Researcher: A leucine on one helix of the target stands out at this site, with nanobody side chains gathered around it. The target is a Burkholderiales ATPase with chaperone activity, or possibly one domain of it.

Target: MDGEDQQTEIPPSFLALYADARQRLREPLAVVRQRYELCEDLAQLLTGQALALSQGGSVGDQEVLQRCLAGLRSADSGLSGDEAGWTVQRLAELLGWGWIETGTRAD

Starting nanobody: EVQLVESGGGLVQPGRSLTLSCAASGSTFPGYVMGWYRQAPGKQRELVAAIRDGRALYADSVKGRFTISRDNAKNSIYLQMNSLRPEDTALYYCARFELDEYLTIYWGQGTQVTVSS

Structure prediction before any mutation:
Amino acid sequence: MDGEDQQTEIPPSFLALYADARQRLREPLAVVRQRYELCEDLAQLLTGQALALSQGGSVGDQEVLQRCLAGLRSADSGLSGDEAGWTVQRLAELLGWGWIETGTRAD
Amino acid sequence: EVQLVESGGGLVQPGRSLTLSCAASGSTFPGYVMGWYRQAPGKQRELVAAIRDGRALYADSVKGRFTISRDNAKNSIYLQMNSLRPEDTALYYCARFELDEYLTIYWGQGTQVTVSS
Repeated sequence: MDGEDQQTEIPPSFLALYADARQRLREPLAVVRQRYELCEDLAQLLTGQALALSQGGSVGDQEVLQRCLAGLRSADSGLSGDEAGWTVQRLAELLGWGWIETGTRAD
Repeated sequence: EVQLVESGGGLVQPGRSLTLSCAASGSTFPGYVMGWYRQAPGKQRELVAAIRDGRALYADSVKGRFTISRDNAKNSIYLQMNSLRPEDTALYYCARFELDEYLTIYWGQGTQVTVSS
């Protein structure tokens, strides 16, 4: 028993980043939860800057999200490429924006 | 142009505390995400803490020991580091996230923290 964890419900979309085809995690659950909380918190912190850029009127919502994605996928962000993608998807959700990188309109 | 100047690093014994300071110049925008990264010898730079408007995040390795804070009147952020461990030894960088043509992370020159007996 790894100790009593307060189980934060991790979204299925984030669990999928760390799961194989049989839904087995490639990392301990506690590690995945730590990464999820970091990515969620970062998405929350970025909402203000993303909204401000969009409200400037010259940059559309999709371009704002693409700029965030490019920045977070740099080696200096502290996020993996998959984590960066999830974070930008979450940012879009928090702002009520569509995000088309996933190839669907669902979200 | 934004300049970030860190201070407060030093050599301390395990279990002691330090406070890092970072003064930002050239900007009065309180809406920027600011934070601290660290880079230990032979390791990649990692995000330690970040703050915007009183909402903060922390890396799990420092939760409960480190506290980030912001003083908008002084254009400064701080990192209170308690219960320091040898693993906290690193060059600590103040960071500012700017979303313009890219999301760019700017940092200062860094301040060294060494935790050793």

How do they meet?

Modeller: All structures and binding effects here are computed, and none has been tested experimentally. Numbering is sequential along each chain, with no antibody scheme.

That leucine is target Leu45, contacted by binder Val33 in CDR1 and Arg52, Arg55 and Leu57 in CDR2. In CDR3, Phe97 rests on target Leu42, while Leu99 and Leu103 bridge to the target helix bearing Arg67 and Cys68. Binder Tyr37, Ile105 and Trp107 meet the target loop around Asp76 and Ser77.

Researcher: Does Y102K, in CDR3, weaken or strengthen the binder's association with the target?

Modeller: It strengthens it in the prediction, and this variant becomes the incumbent. Tyrosine lay against target Ala70, whereas lysine only grazes Ala70 and Arg67. A flexible, polar side chain may suit this edge, though the contacts don't explain the gain.

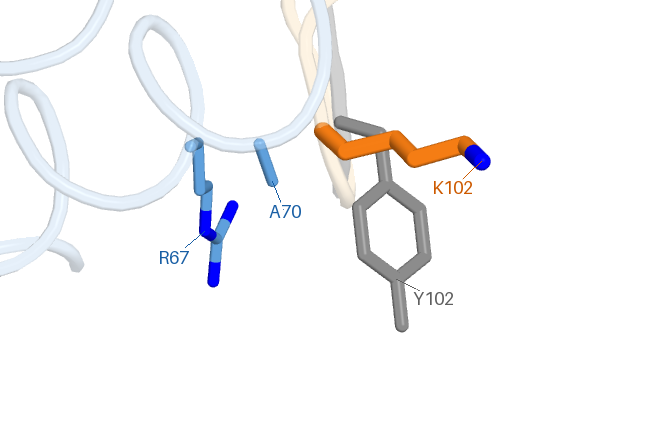
Y102K beside target Arg67 and Ala70, with the old side chain gray, the new one orange and target residues blue. In every panel, a dashed line is a polar contact in that particular model; the discussion ignores those that don't recur across predictions.

Researcher: Does F29I/G54T do anything to binding at all?

Modeller: Yes, it strengthens predicted binding, and both mutations are kept. Neither position, in CDR1 and CDR2 respectively, holds a steady target contact before or after. Binder Phe97 regains its packing on target Leu42, suggesting an indirect effect that can't be assigned to either mutation.

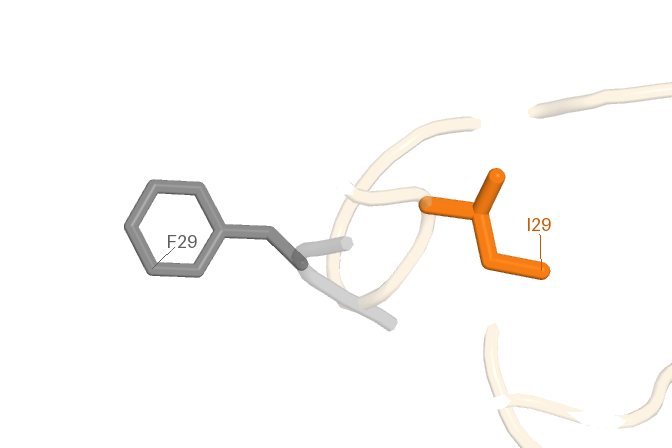
F29I, with the old binder laid onto the new pose and no target residue near enough to draw.

Researcher: Should T28S go into the affinity-maturation round?

Modeller: It's optional; modelled binding seems unaffected, so the incumbent stays. This CDR1 residue loses a methyl group, and neither version engages the target steadily.

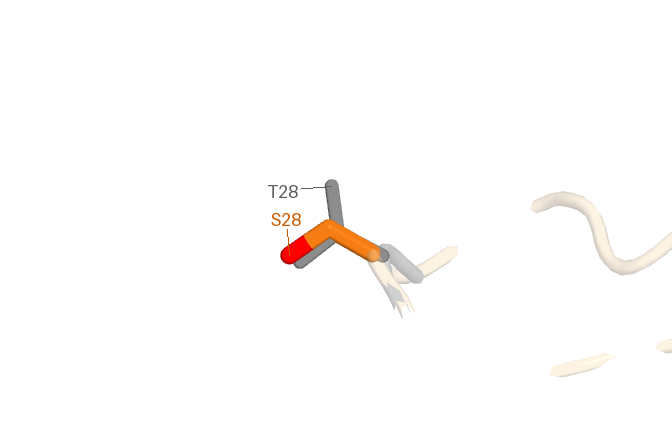
T28S, with no target residue close enough to show.

Researcher: Does the T28S/A56T/D100E variant weaken or strengthen the association?

Modeller: It is predicted to strengthen it, and all three mutations join the incumbent. Binder residue 28 still has no steady contact, residue 56 in CDR2 still brushes target Leu45, and Glu100 in CDR3 keeps the aspartate's backbone hydrogen bond to target Arg67. These contacts leave the gain unexplained. T28S was neutral alone, but the other mutations aren't separated.

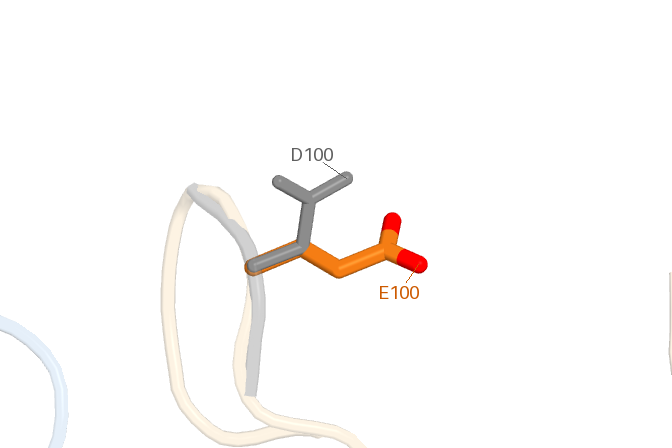
D100E, with no target residue within drawing distance.

Researcher: Does R52I/F97L do anything to binding?

Modeller: Yes, it greatly weakens computed binding. In the incumbent, binder Arg52 hydrogen-bonds to target Thr47 and the backbone of Gln44 and Leu45. Isoleucine's side chain cannot do that and merely packs against Leu45. Binder Leu97 keeps the backbone bond to target Gln49 but loses the ring's contact with Leu42, and binder Val33 lets go of target Leu46 and Gln49. Either mutation, or both, could be responsible.

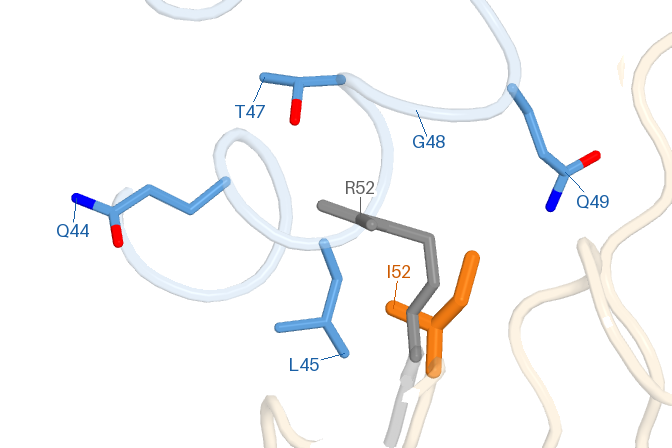
R52I with target Gln44, Leu45, Thr47, Gly48 and Gln49.

Researcher: Should G31F, in CDR1, go into affinity maturation?

Modeller: Optional; predicted binding is about the same, and it isn't kept. Glycine skimmed target Gln49, while phenylalanine leans on target Gln49 and Ala52. However, binder Arg52 loses its bonds to the target backbone and binder Val33 leaves target Leu46, which may offset the new packing.

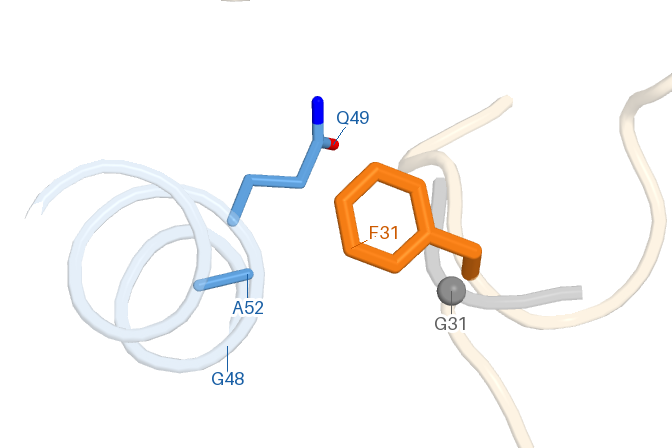
G31F near target Gly48, Gln49 and Ala52.

Researcher: Does F97S/K102D/L103M weaken or strengthen the association?

Modeller: It weakens it severely in the prediction, leaving no reliable binding pose. Binder Phe97 had covered target Leu42, Leu103 had nestled against target Leu46, Cys68 and Leu72, and Lys102 had only grazed the target. Lost hydrophobic fit is plausible, but these CDR3 mutations can't be judged separately.

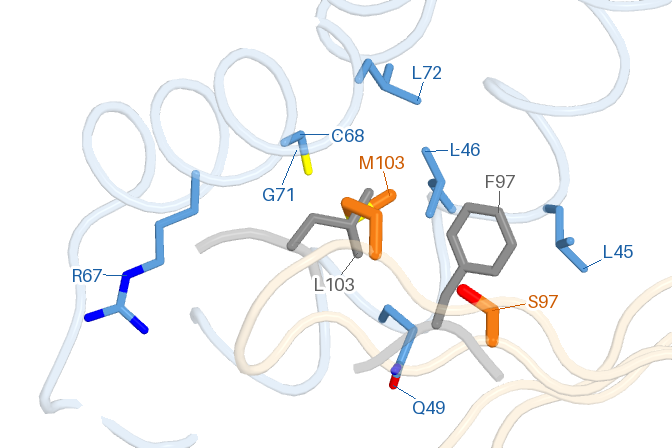
L103M and F97S amid target residues including Leu46, Gln49, Cys68 and Leu72.

Researcher: Does V33L affect binding at all?

Modeller: Yes, it weakens modelled binding, so valine stays. Leucine retains the packing against target Leu45 and Leu46 and the backbone bond to Gln49. Elsewhere, binder Arg55 loses its hydrogen bond to target Gln44, and binder Phe97 comes off target Leu42. The extra bulk may nudge neighbours out of place.

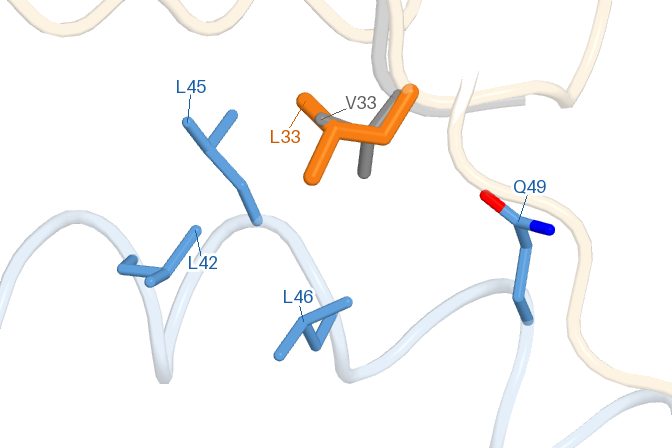
V33L against target Leu42, Leu45, Leu46 and Gln49.

Researcher: Does G31T belong in the maturation round?

Modeller: It's optional; computed binding hardly changes, and glycine stays. Threonine adds a glancing contact with target Gly48 to the one with Gln49, while binder Val33 loses its packing on target Leu46. Neither threonine nor phenylalanine seems to offer an advantage here.

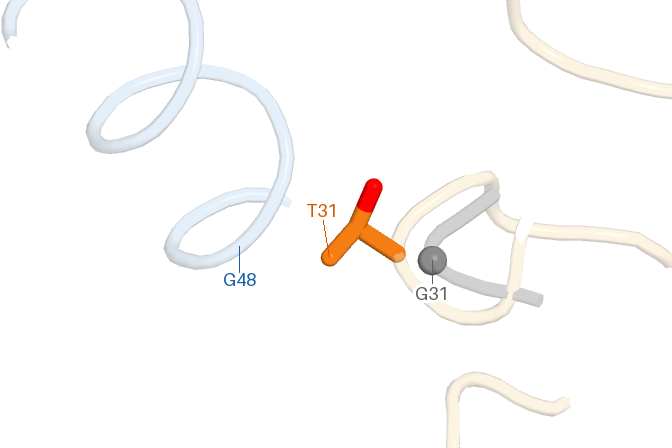
G31T next to target Gly48.

Researcher: Does L103I weaken or strengthen the association?

Modeller: It is expected to weaken it. Leucine contacted target Leu46, Cys68 and Leu72 and made a backbone-to-backbone hydrogen bond with Arg67. Isoleucine lies against target Arg67, Cys68 and Gly71, giving up that bond and both leucines. New contacts elsewhere accompany lost CDR2 hydrogen bonds. Since the side chains are isomers, shape probably matters: isoleucine branches nearer the backbone.

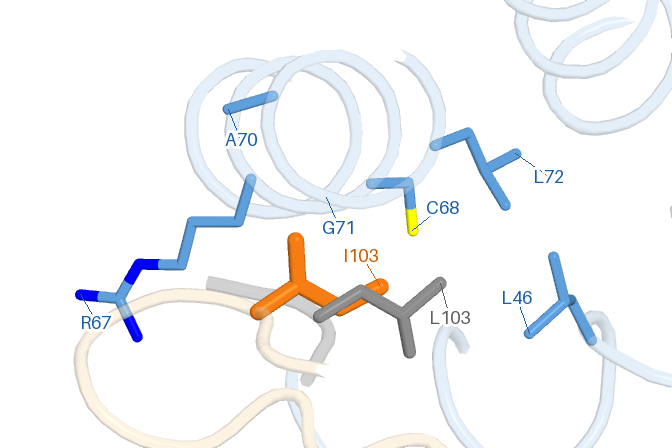
L103I with target residues including Leu46, Arg67, Cys68, Gly71 and Leu72.

Researcher: Does E98D/E101S/L103R, all in CDR3, do anything to binding?

Modeller: Yes, predicted binding weakens. Binder residues 98 and 101 still just skim target Gln49 and Arg67, respectively, but Arg103 holds none of leucine's contacts. Gains elsewhere, including binder Arg45 against target Asp76, don't compensate. A charge probably suits that hydrophobic patch poorly, although this variant doesn't isolate it.

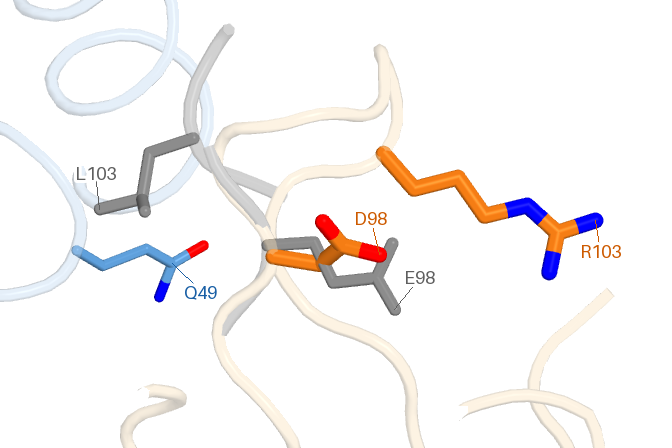
L103R and E98D with target Gln49, the old binder laid onto the new pose.

Researcher: Should F97K go into the maturation round?

Modeller: No; it seems to undermine modelled binding drastically. No dependable pose emerges, so lysine's contacts can't be described. It replaces the ring that rested on target Leu42, and burying a charge among the target's leucines would probably be costly.

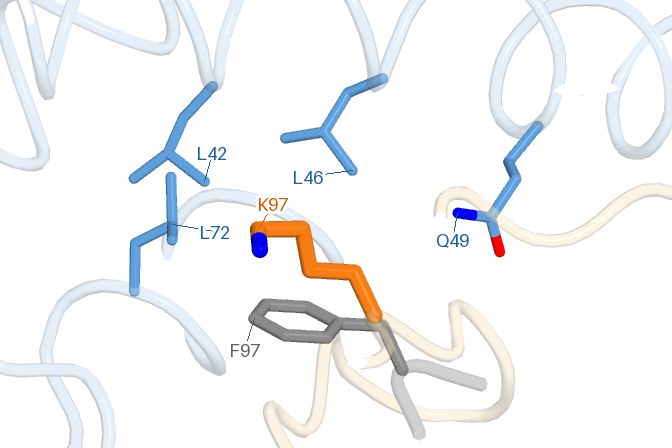
F97K with target Leu42, Leu46, Gln49 and Leu72.

Researcher: Does R52K/F97T/L103F weaken or strengthen the association?

Modeller: It sharply weakens the predicted association, and the binder can't be placed with confidence. Lysine lacks the guanidinium group of binder Arg52, threonine removes the ring from target Leu42, and phenylalanine adds bulk where leucine met target Leu46 and Leu72. Any of these could contribute.

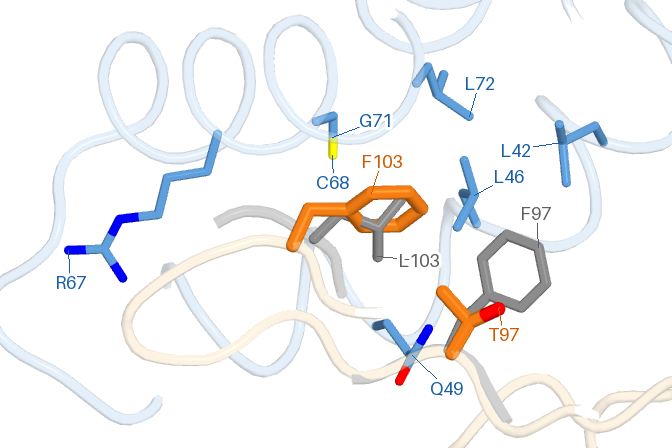
L103F and F97T among target residues including Leu42, Leu46, Cys68 and Leu72.

Researcher: Does G31Y/I105H change binding at all?

Modeller: Yes, computed binding is far weaker. Binder Tyr31 gains packing against target Gln49 and Ala52, but His105 in CDR3 loses isoleucine's hold on target Ala75 and Ser77. Binder Tyr37 also loses its bond to that serine's backbone, and binder Arg52 its bonds to target Gln44 and Thr47. Since a ring was tolerated at position 31, I105H is the likelier cause, though that is an inference.

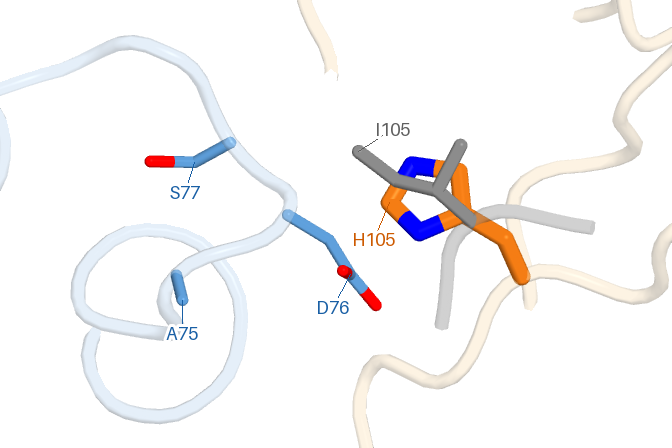
I105H beside target Ala75, Asp76 and Ser77.

Researcher: Should R52L/E100N go into affinity maturation?

Modeller: No; it appears to undermine predicted binding. Binder Asn100 preserves the backbone bond to target Arg67. Binder Leu52 still touches target Leu45 and Gly48 but forms none of arginine's hydrogen bonds. That loss is a plausible cause, although removing the charge at position 100 could also matter.

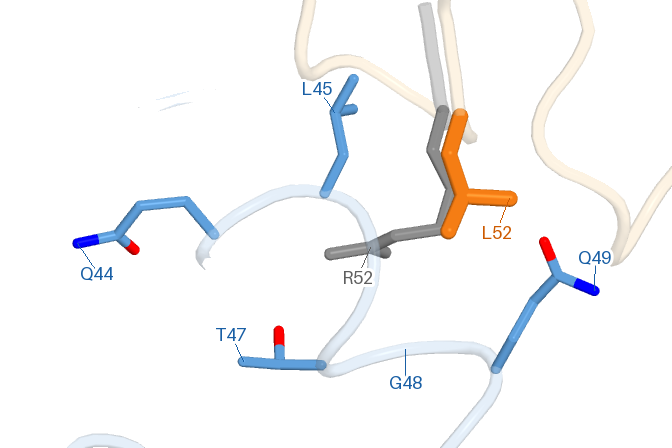
R52L with target Gln44, Leu45, Thr47, Gly48 and Gln49.

Researcher: Does R52N weaken or strengthen the association?

Modeller: It does neither in the prediction, and the incumbent keeps arginine. Asparagine gives up target Gln44, Thr47 and Gly48, yet still packs against Leu45 and hydrogen-bonds to its backbone. Arginine's length and charge therefore seem dispensable, and a smaller hydrogen-bond donor may be enough.

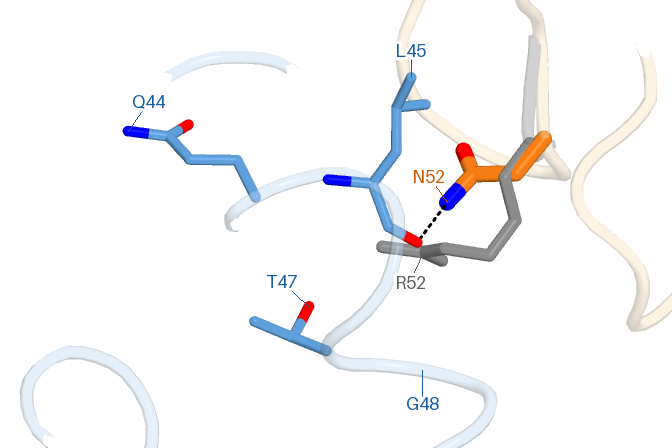
R52N by target Gln44, Leu45, Thr47 and Gly48.

Researcher: Does K102W do anything to binding?

Modeller: Yes, it weakens modelled binding, so lysine stays. Both side chains only brush target Arg67, and binder Glu101 even gains a backbone bond to it, so the contacts don't account for the decline. It does agree with the earlier preference for lysine over an aromatic ring.

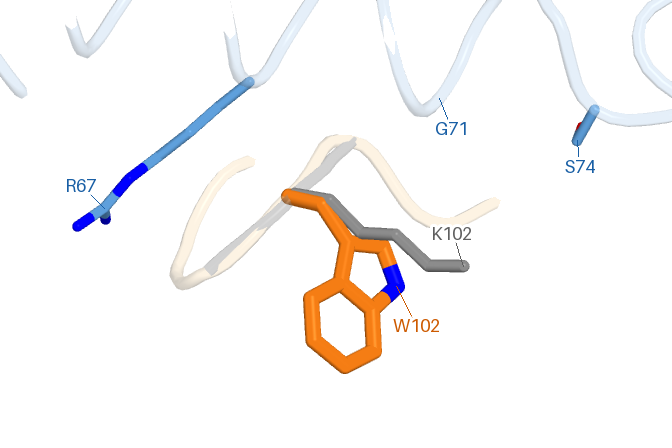
K102W near target Arg67, Gly71 and Ser74.

Researcher: Which design comes out best overall?

Modeller: The incumbent carrying T28S/F29I/G54T/A56T/D100E/Y102K. It is predicted to bind far better than the starting nanobody, with a confidently modelled interface.

Its sequence: EVQLVESGGGLVQPGRSLTLSCAASGSSIPGYVMGWYRQAPGKQRELVAAIRDTRTLYADSVKGRFTISRDNAKNSIYLQMNSLRPEDTALYYCARFELEEKLTIYWGQGTQVTVSS

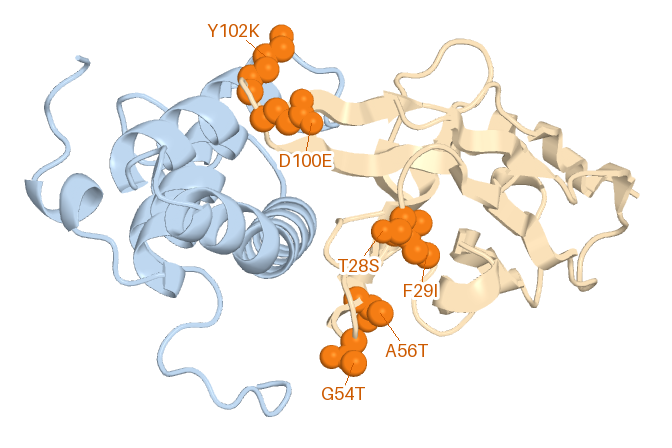
The whole final complex, with the target pale blue, the binder pale orange and side chains that differ from the start as orange spheres.

Researcher: What does this target want from a binder?

Modeller: The predictions favor closely fitted hydrophobic side chains against its leucine-rich helices: binder Phe97 on target Leu42, a compact Val33 on target Leu45 and Leu46, and Leu103 reaching target Leu46, Cys68 and Leu72. They also appear to favor aliphatic Ile105 against the target loop, and a hydrogen-bond donor, arginine or asparagine, at binder position 52. Binder Leu57 and Leu99 add packing, Tyr37 bonds to target Ser77, and binder Lys63 forms a salt bridge with target Glu37, though alternatives there are unexplored.

The predicted gains come from mutations at or beyond the rim, such as lysine at binder position 102, with the central residues preserved. Position 31 accepts phenylalanine or threonine without benefit. The predictions argue against enlarging Val33, reshaping Leu103 or putting an aromatic ring at 102, and more tentatively against a purely hydrophobic residue at 52 or histidine at 105. Above all, they favor keeping Phe97, since every variant that replaces it is predicted to bind far worse.